# Designing an antibody Fv against PrcB C-terminal

The target was PrcB C-terminal, from Marininema.

Target sequence: MVSGSDRPSYRLISRGGEKQFHTSILEWVSSAKKERGVHVKEYEGFHYLLIAAGMKPNPGYRLVIEQVREDTVYIRELPPSEGMMTPQVVTYPYLLLRGKGSPPEVLDSITGKQITPSGPDP

Starting heavy and light chains, each numbered sequentially: VH: QVQLVQSGAEVKKPGASVKVSCKVSGYTGRAYGIHWVRQAPGKGLEWMGGFDSPGLPIIYAQKFQGRVTMTEDTSTDTAYMELSSLRSEDTAVYYCATLGINYADDDYDGPWGQGTLVTVSS VL: QSVVTQPPSVSAAPGQKVTISCSGSSSNIGRNYVSWYQQLPGTAPKLLIYDNNERPSGIPDRFSGSKSGTSATLGITGLQTGDEADYYCGTLDDSLDEDVFGGGTKLTVL

A model of the two together, with the target as the first chain:
């Protein structure tokens, strides 16, 4: 039975917290986060939605959700805070959501464009 | 460090409504969602609803559907919970909290507000 | 009654170890992360453990969490009189699409 809303309901999974989930989810996140874009995996009746920023030169980069409107999630990539000292270590920032129903469209809140790799592979 | 600061205690009559505020301060990057949890005197914790991240849709506990409205004012970083048609059994401390959801902060401490006592006089 | 259950009370002496259980089902603990909260008398709850076994900033390592199947456990070592509090587990229930809490466990340090 649908819970009384036709809209997808997503729950945020803490960064790195997926390691307590099934091994197939862990392996998927570890691989998928390396490619900028939106990745979807289905497991046990849920859609796992991974929004990946791709490779970044240091751990100061973050992704946040700015807004959800209709069936669209708007995200924003934040650079390191002004004056922040960060190690020069490559990172792969991401957001991980779990929900039911159709995956939403995900757009960059600044550009209004889909979050896809620069290349032909979305 | 993120802090959640709530509005002060309220005394209400049966049938009235109450609106509790929860101001988020101490962090610049929209990292945390707000959940509302209440606790009647001598009783345990009861989840009322909330959102896992700013911008995500609010989910209401079925028990309160139709009587509770949760909103957010992004210009003031303040979340609100309004409970209508108050009864004596709604007497409780109302908390806002992050409920252990961390996706953007290495120094996450999972803050709770200080609580707001709402007394519904008989 | 909550869909996750805890013993109503546990006790142990200062310096000892205690565990507090949280029992649920495949629709909650079996699929979802478990958090633990400490509520000292007269205060707001405080997060002790999230994502089953992660400690937030400021929580000492004598607090630990684990999960097996549909059950979760909070472990506290080196008990102090200041640990006397109510302890709650919390998780998401997929069938309800709601966060749920256990009924709480009162820890007495004798």
């Amino acid at each position: 039975m649908v819970s009384g809303s036709d809209r997808p309901s997503y729950r945020l999974i803490s960064r790195g917290g997926e390691k307590q989930f099934h091994t197939s989810i862990l392996e998927w996140v570890s691989s998928a986060k390396k490619e900028r874009g939106v990745h979807v995996k289905e497991y046990e009746g849920f859609h796992y939605l991974l929004i990946a920023a791709g490779m970044k030169p240091n751990p100061g980069y973050r992704l946040v959700i700015e807004q959800v409107r209709e069936d669209t999630v708007y995200i924003r990539e934040l650079p390191p805070s002004e004056g922040m000292m960060t190690p020069q270590v490559v990172t792969y920032p991401y957001l991980l959501l779990r929900g039911k129903g159709s995956p939403p469209e995900v757009l960059d809140s600044i550009t209004g464009k889909q979050i896809t790799p620069s290349g032909p592979d979305p | 460090q993120v802090q959640l600061v709530q509005s002060g205690a309220e005394v209400k009559k049966p049938g009235a409504s109450v609106k509790v505020s929860c101001k988020v301060s101490g962090y610049t990057g929209r990292a945390y969602g707000i959940h509302w949890v209440r606790q009647a005197p001598g009783k345990g914790l009861e989840w009322m609803g909330g959102f896992d991240s700013p911008g995500l849709p609010i989910i209401y506990a079925q028990k309160f559907q139709g009587r509770v409205t949760m909103t957010e004012d992004t210009s003031t970083d303040t979340a609100y919970m309004e409970l209508s048609s108050l009864r004596s059994e709604d007497t409780a401390v109302y908390y806002c909290a992050t409920l252990g959801i961390n996706y953007a902060d290495d120094d996450y401490d999972g803050p709770w507000g200080q609580g707001t006592l709402v007394t519904v006089s008989s | 009654q909550s869909v996750v259950t805890q013993p109503p009370s546990v006790s142990a002496a200062p310096g000892q170890k205690v565990t507090i259980s949280c029992s649920g089902s495949s629709s909650n603990i079996g699929r979802n992360y478990v958090s633990w909260y400490q509520q000292l008398p007269g205060t707001a709850p405080k997060l002790l453990i999230y994502d089953n076994n992660e400690r937030p900033s400021g929580i000492p390592d004598r607090f630990s969490g684990s999960k097996s199947g549909t059950s979760a456990t909070l472990g506290i070592t080196g008990l102090q009189t200041g640990d006397e509090a109510d302890y709650y587990c919390g998780t998401l229930d997929d069938s309800l699409d709601e966060d749920v809490f256990g009924g709480g466990t009162k820890l007495t340090v004798l």

All structures and binding outcomes here were computed, not measured.

## Around target R11 and the neighbouring strands

In round 1, light L92W was predicted to reduce affinity. Tryptophan lay against target R11, as leucine had. Although light D94 and light D97 reached target K100, heavy I59 lost R11 and light D97 lost its hydrogen bond to target S9. The larger ring may have crowded its neighbours, and the starting design remained the template for further changes.

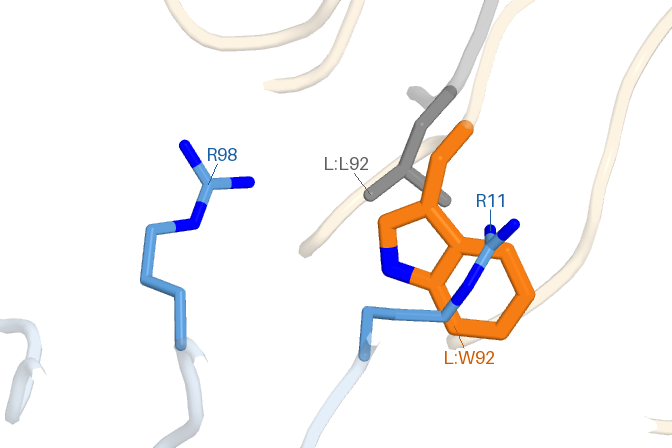
Light L92W beside target R11 and R98, with the old side chain gray, the new one orange and target residues blue. Each close-up shows one of several predicted models, with close polar atoms joined by dashes; only those that persist from model to model count as bonds in the text.

Round 2's variant, heavy S53I + heavy G55M, was modelled as a much weaker binder. Serine had only grazed target L12 and I65, whereas isoleucine nestled against I65, V68 and L97. Methionine touched target V68 but lacked glycine's backbone hydrogen bond to it. The pose shifted, and heavy R30 lost its salt bridge to target E66. Extra hydrophobic contact apparently could not make up for a displaced loop.

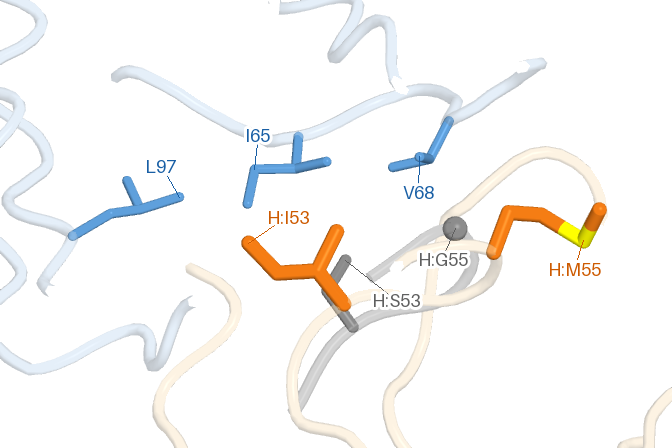
Heavy S53I + heavy G55M near target I65, V68 and L97, with the old binder laid onto the new pose.

With heavy I101K + heavy D105S in round 3, predicted binding dropped. Isoleucine had rested on target L12, while lysine brought a positive charge close to target R11, and heavy D52 lost its packing against that arginine. Heavy position 105 made no lasting contact either way. Repulsion is a plausible cause, though the changes were not tested separately.

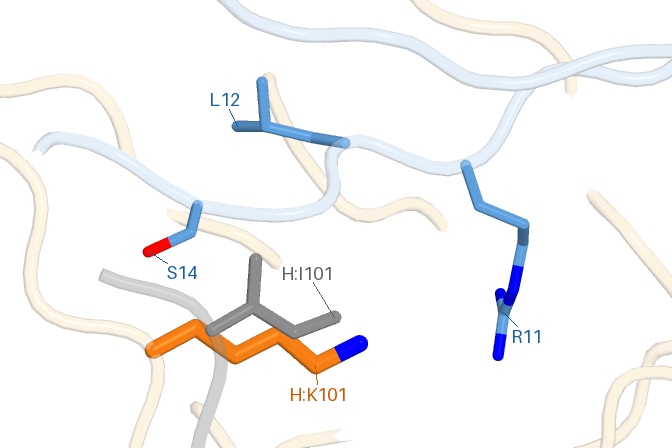
Heavy I101K with target R11, L12 and S14.

For heavy D52E + light L92M in round 4, binding probably deteriorated sharply, and no reliable pose emerged. The aspartate had formed a salt bridge with target R11 and a hydrogen bond to the target L12 backbone, while the leucine also touched R11. Glutamate keeps the charge but reaches farther, which may spoil that geometry. The methionine could also have contributed.

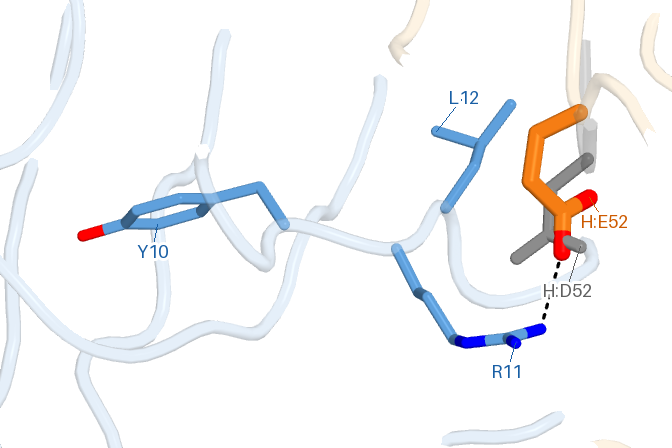
Heavy D52E with target Y10, R11 and L12.

## The rim, from target R15 to E44

Round 5 brought heavy A104G, which helped predicted binding and entered the template. Alanine had brushed target R15 and R62, and glycine brushed only R15. The contacts do not explain the gain, though glycine's flexibility may have let heavy CDR3 settle more comfortably.

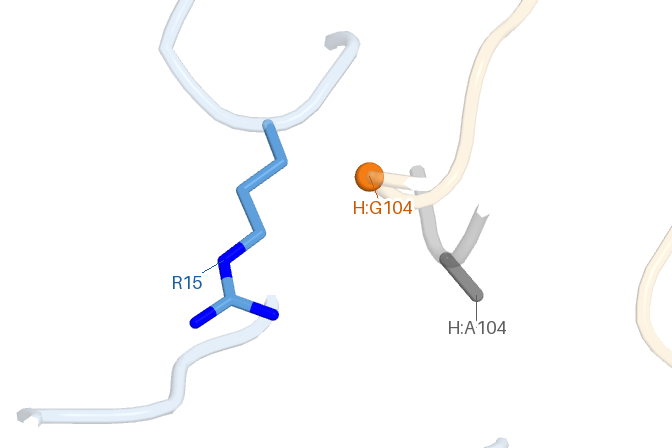
Heavy A104G near target R15, with the old binder laid onto the new pose.

Light R31N, in round 6, lowered the computed affinity. Arginine had formed a salt bridge with target E44, and the variant instead made a backbone hydrogen bond to target R98. A short, neutral side chain cannot replace that charge pairing, which likely explains the loss.

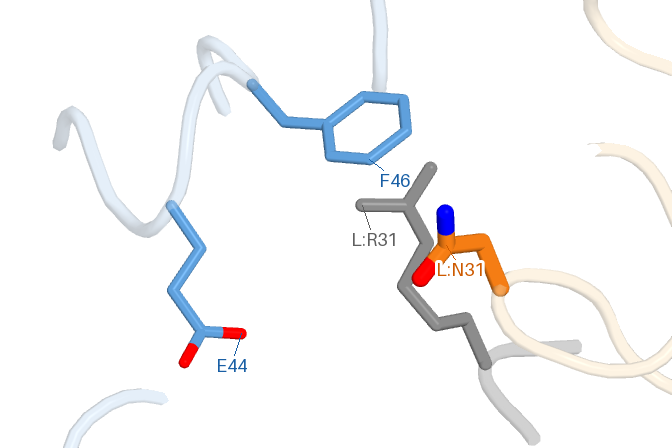
Light R31N with target E44 and F46.

Modelled with the target, round 7's heavy S53N + light N52S seemed about as good a binder as the template, which was retained. The new asparagine sat more snugly against target L12 and I65, and the new serine preserved the packing and hydrogen bond with target Q20. Meanwhile, light Y33 lost its backbone contacts at target G17 and E18. Gains and losses may have cancelled.

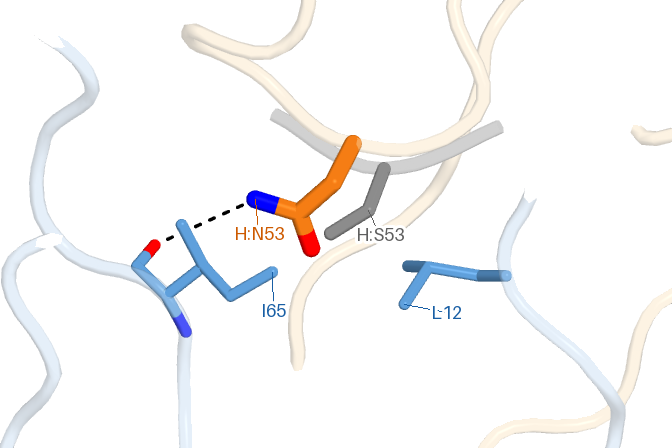
Heavy S53N beside target L12 and I65.

## Light CDR3 at target S9 and R11

Given light L92P + light D97N in round 8, predicted binding fell. Proline scarcely reached target R11, where leucine had fitted closely, and asparagine only skimmed target S9, to which aspartate had hydrogen-bonded. Heavy P57 also lost target V68. Proline may have distorted the loop, but the pairing leaves the cause open.

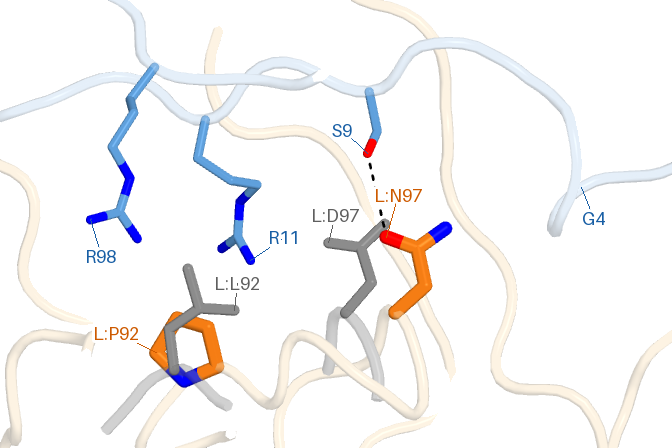
Light L92P + light D97N with target G4, S9, R11 and R98.

Binding probably worsened with light L92K in round 9. Lysine still lay along target R11 but placed like charges together. Alongside the tryptophan result, this suggests that merely touching R11 was not enough, and that the site suited a medium-sized, uncharged side chain.

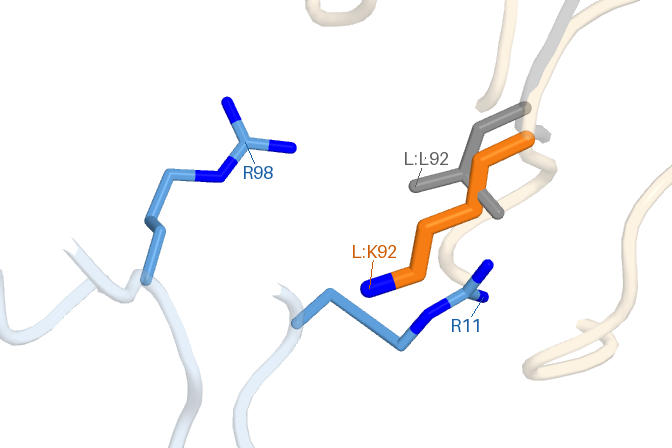
Light L92K beside target R11 and R98.

## The target's loops, from P8 to F21

Round 10 tried heavy G104V + light D51N, which hurt predicted binding. Valine lost glycine's faint contact with target R15, while asparagine kept aspartate's hydrogen bond to target S14. The pose moved, separating heavy Y103 from target L12 and light Y33 from target I13 and E18. Bulk at heavy 104 may be unwelcome, consistent with glycine beating alanine, though the lost charge could also matter.

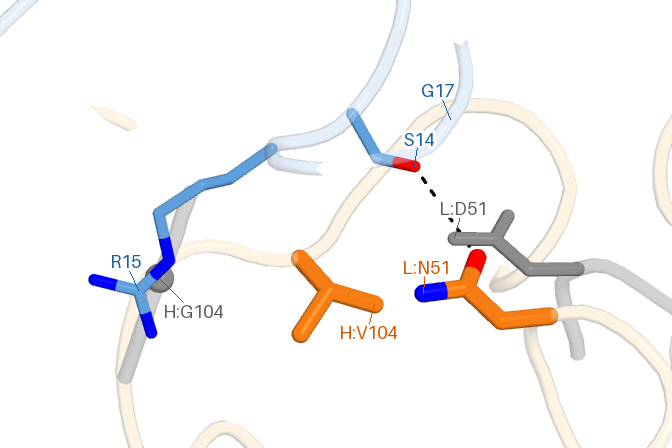
Heavy G104V + light D51N with target S14, R15 and G17.

In round 11, heavy P57Y + light N53D was predicted to enhance affinity and became the template. Proline had contacted target V68, and tyrosine kept that contact while spreading across P8, S9 and Y10. Light 53 stayed at the fringe of target Q20. Heavy Y103 gained target R15, although some light-chain contacts with target S9, I13 and Q20 faded. The broad aromatic ring is the likelier contributor, but it was never tested alone.

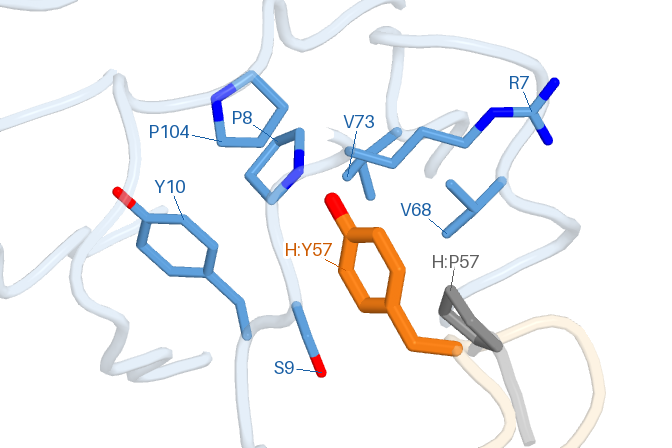
Heavy P57Y among target P8, S9, Y10 and V68.

Round 12's light Y33E + light D97N appeared a stronger binder in the model and was carried forward. Tyrosine had leaned on target K19 and Q20, hydrogen-bonding to the Q20 backbone, whereas glutamate only grazed K19 and F21. Asparagine exchanged aspartate's salt bridge to target R11 for packing against it and a hydrogen bond to the target S9 backbone. These contacts do not clearly explain the gain. Light D97N had also been in round 8's losing pair, so its own contribution is uncertain.

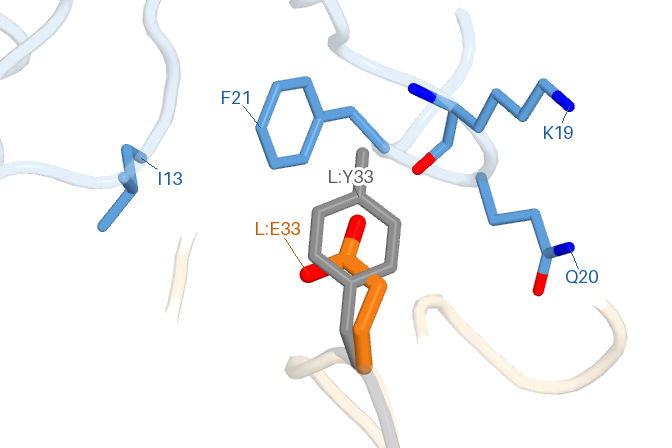
Light Y33E with target I13, K19, Q20 and F21.

## Heavy CDR2 along target V68

With heavy G55T + light E33D in round 13, predicted binding plunged, and the complex could not be placed with confidence. Glycine had hydrogen-bonded backbone to backbone with target V68, while glutamate had been peripheral. Branched threonine may obstruct that close approach, although the aspartate cannot be ruled out.

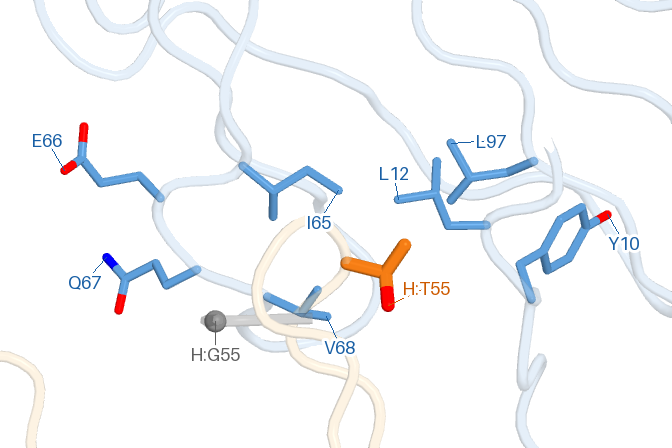
Heavy G55T near target I65, Q67, V68 and L97, with the variant laid onto the earlier design's pose.

For heavy D52S + heavy G55R in round 14, binding probably deteriorated severely, and the binder adopted a different pose. Serine held none of aspartate's contacts with target R11 and L12. Arginine lost glycine's bond to target V68 and ended up near R11. Removing a negative charge and adding a positive one likely both worked against this basic patch.

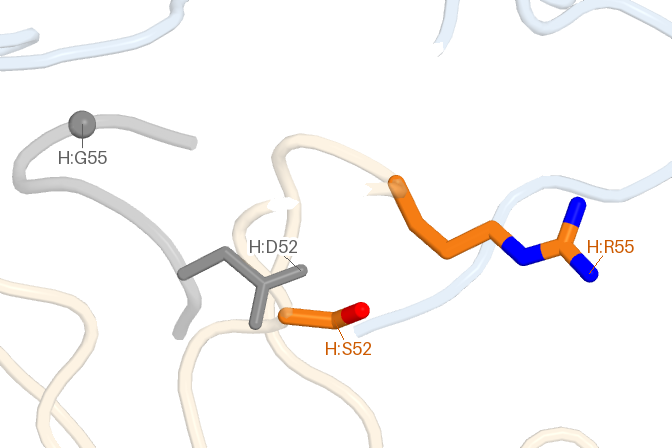
Heavy D52S + heavy G55R, with the old binder laid onto the new pose.

## What this target wants

The best design came from round 12 and combined heavy P57Y + heavy A104G + light Y33E + light N53D + light D97N. It was predicted to bind far better than the start, with a confidently modelled interface.

Final sequences: VH: QVQLVQSGAEVKKPGASVKVSCKVSGYTGRAYGIHWVRQAPGKGLEWMGGFDSPGLYIIYAQKFQGRVTMTEDTSTDTAYMELSSLRSEDTAVYYCATLGINYGDDDYDGPWGQGTLVTVSS VL: QSVVTQPPSVSAAPGQKVTISCSGSSSNIGRNEVSWYQQLPGTAPKLLIYDNDERPSGIPDRFSGSKSGTSATLGITGLQTGDEADYYCGTLDDSLNEDVFGGGTKLTVL

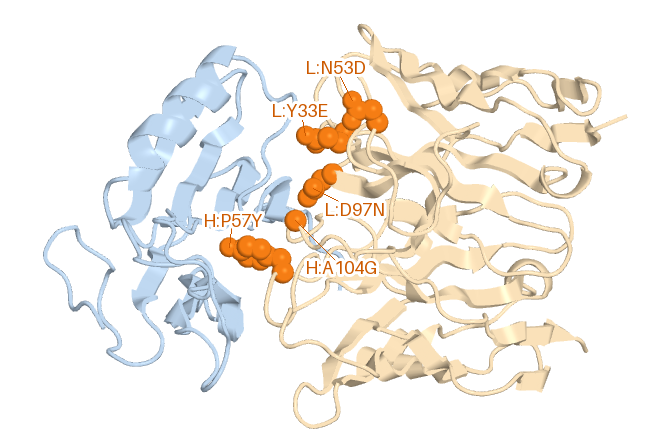
The final complex, with the target pale blue, the binder pale orange and side chains differing from the start as orange spheres.

The predictions favor surrounding target R11 with acidic partners, heavy D52 and light D99, and uncharged packing from heavy I59, light L92 and light N97. They also favor hydrophobic heavy I101 against target L12 and R15, and heavy L56 against target I65 and L97.

Along target S9, Y10 and V68, they favor an aromatic at heavy 57 and glycine at heavy 55. Every replacement of that glycine fared far worse, though always alongside another change. Glycine was also preferred at heavy 104, next to heavy Y103's contact with target R15. At the rim, the models support complementary charges, with light R31 facing target E44 and light D94 facing target R98.

The predictions argue against adding positive charge near target R11, altering heavy D52, enlarging either glycine or putting a bulky ring at light 92.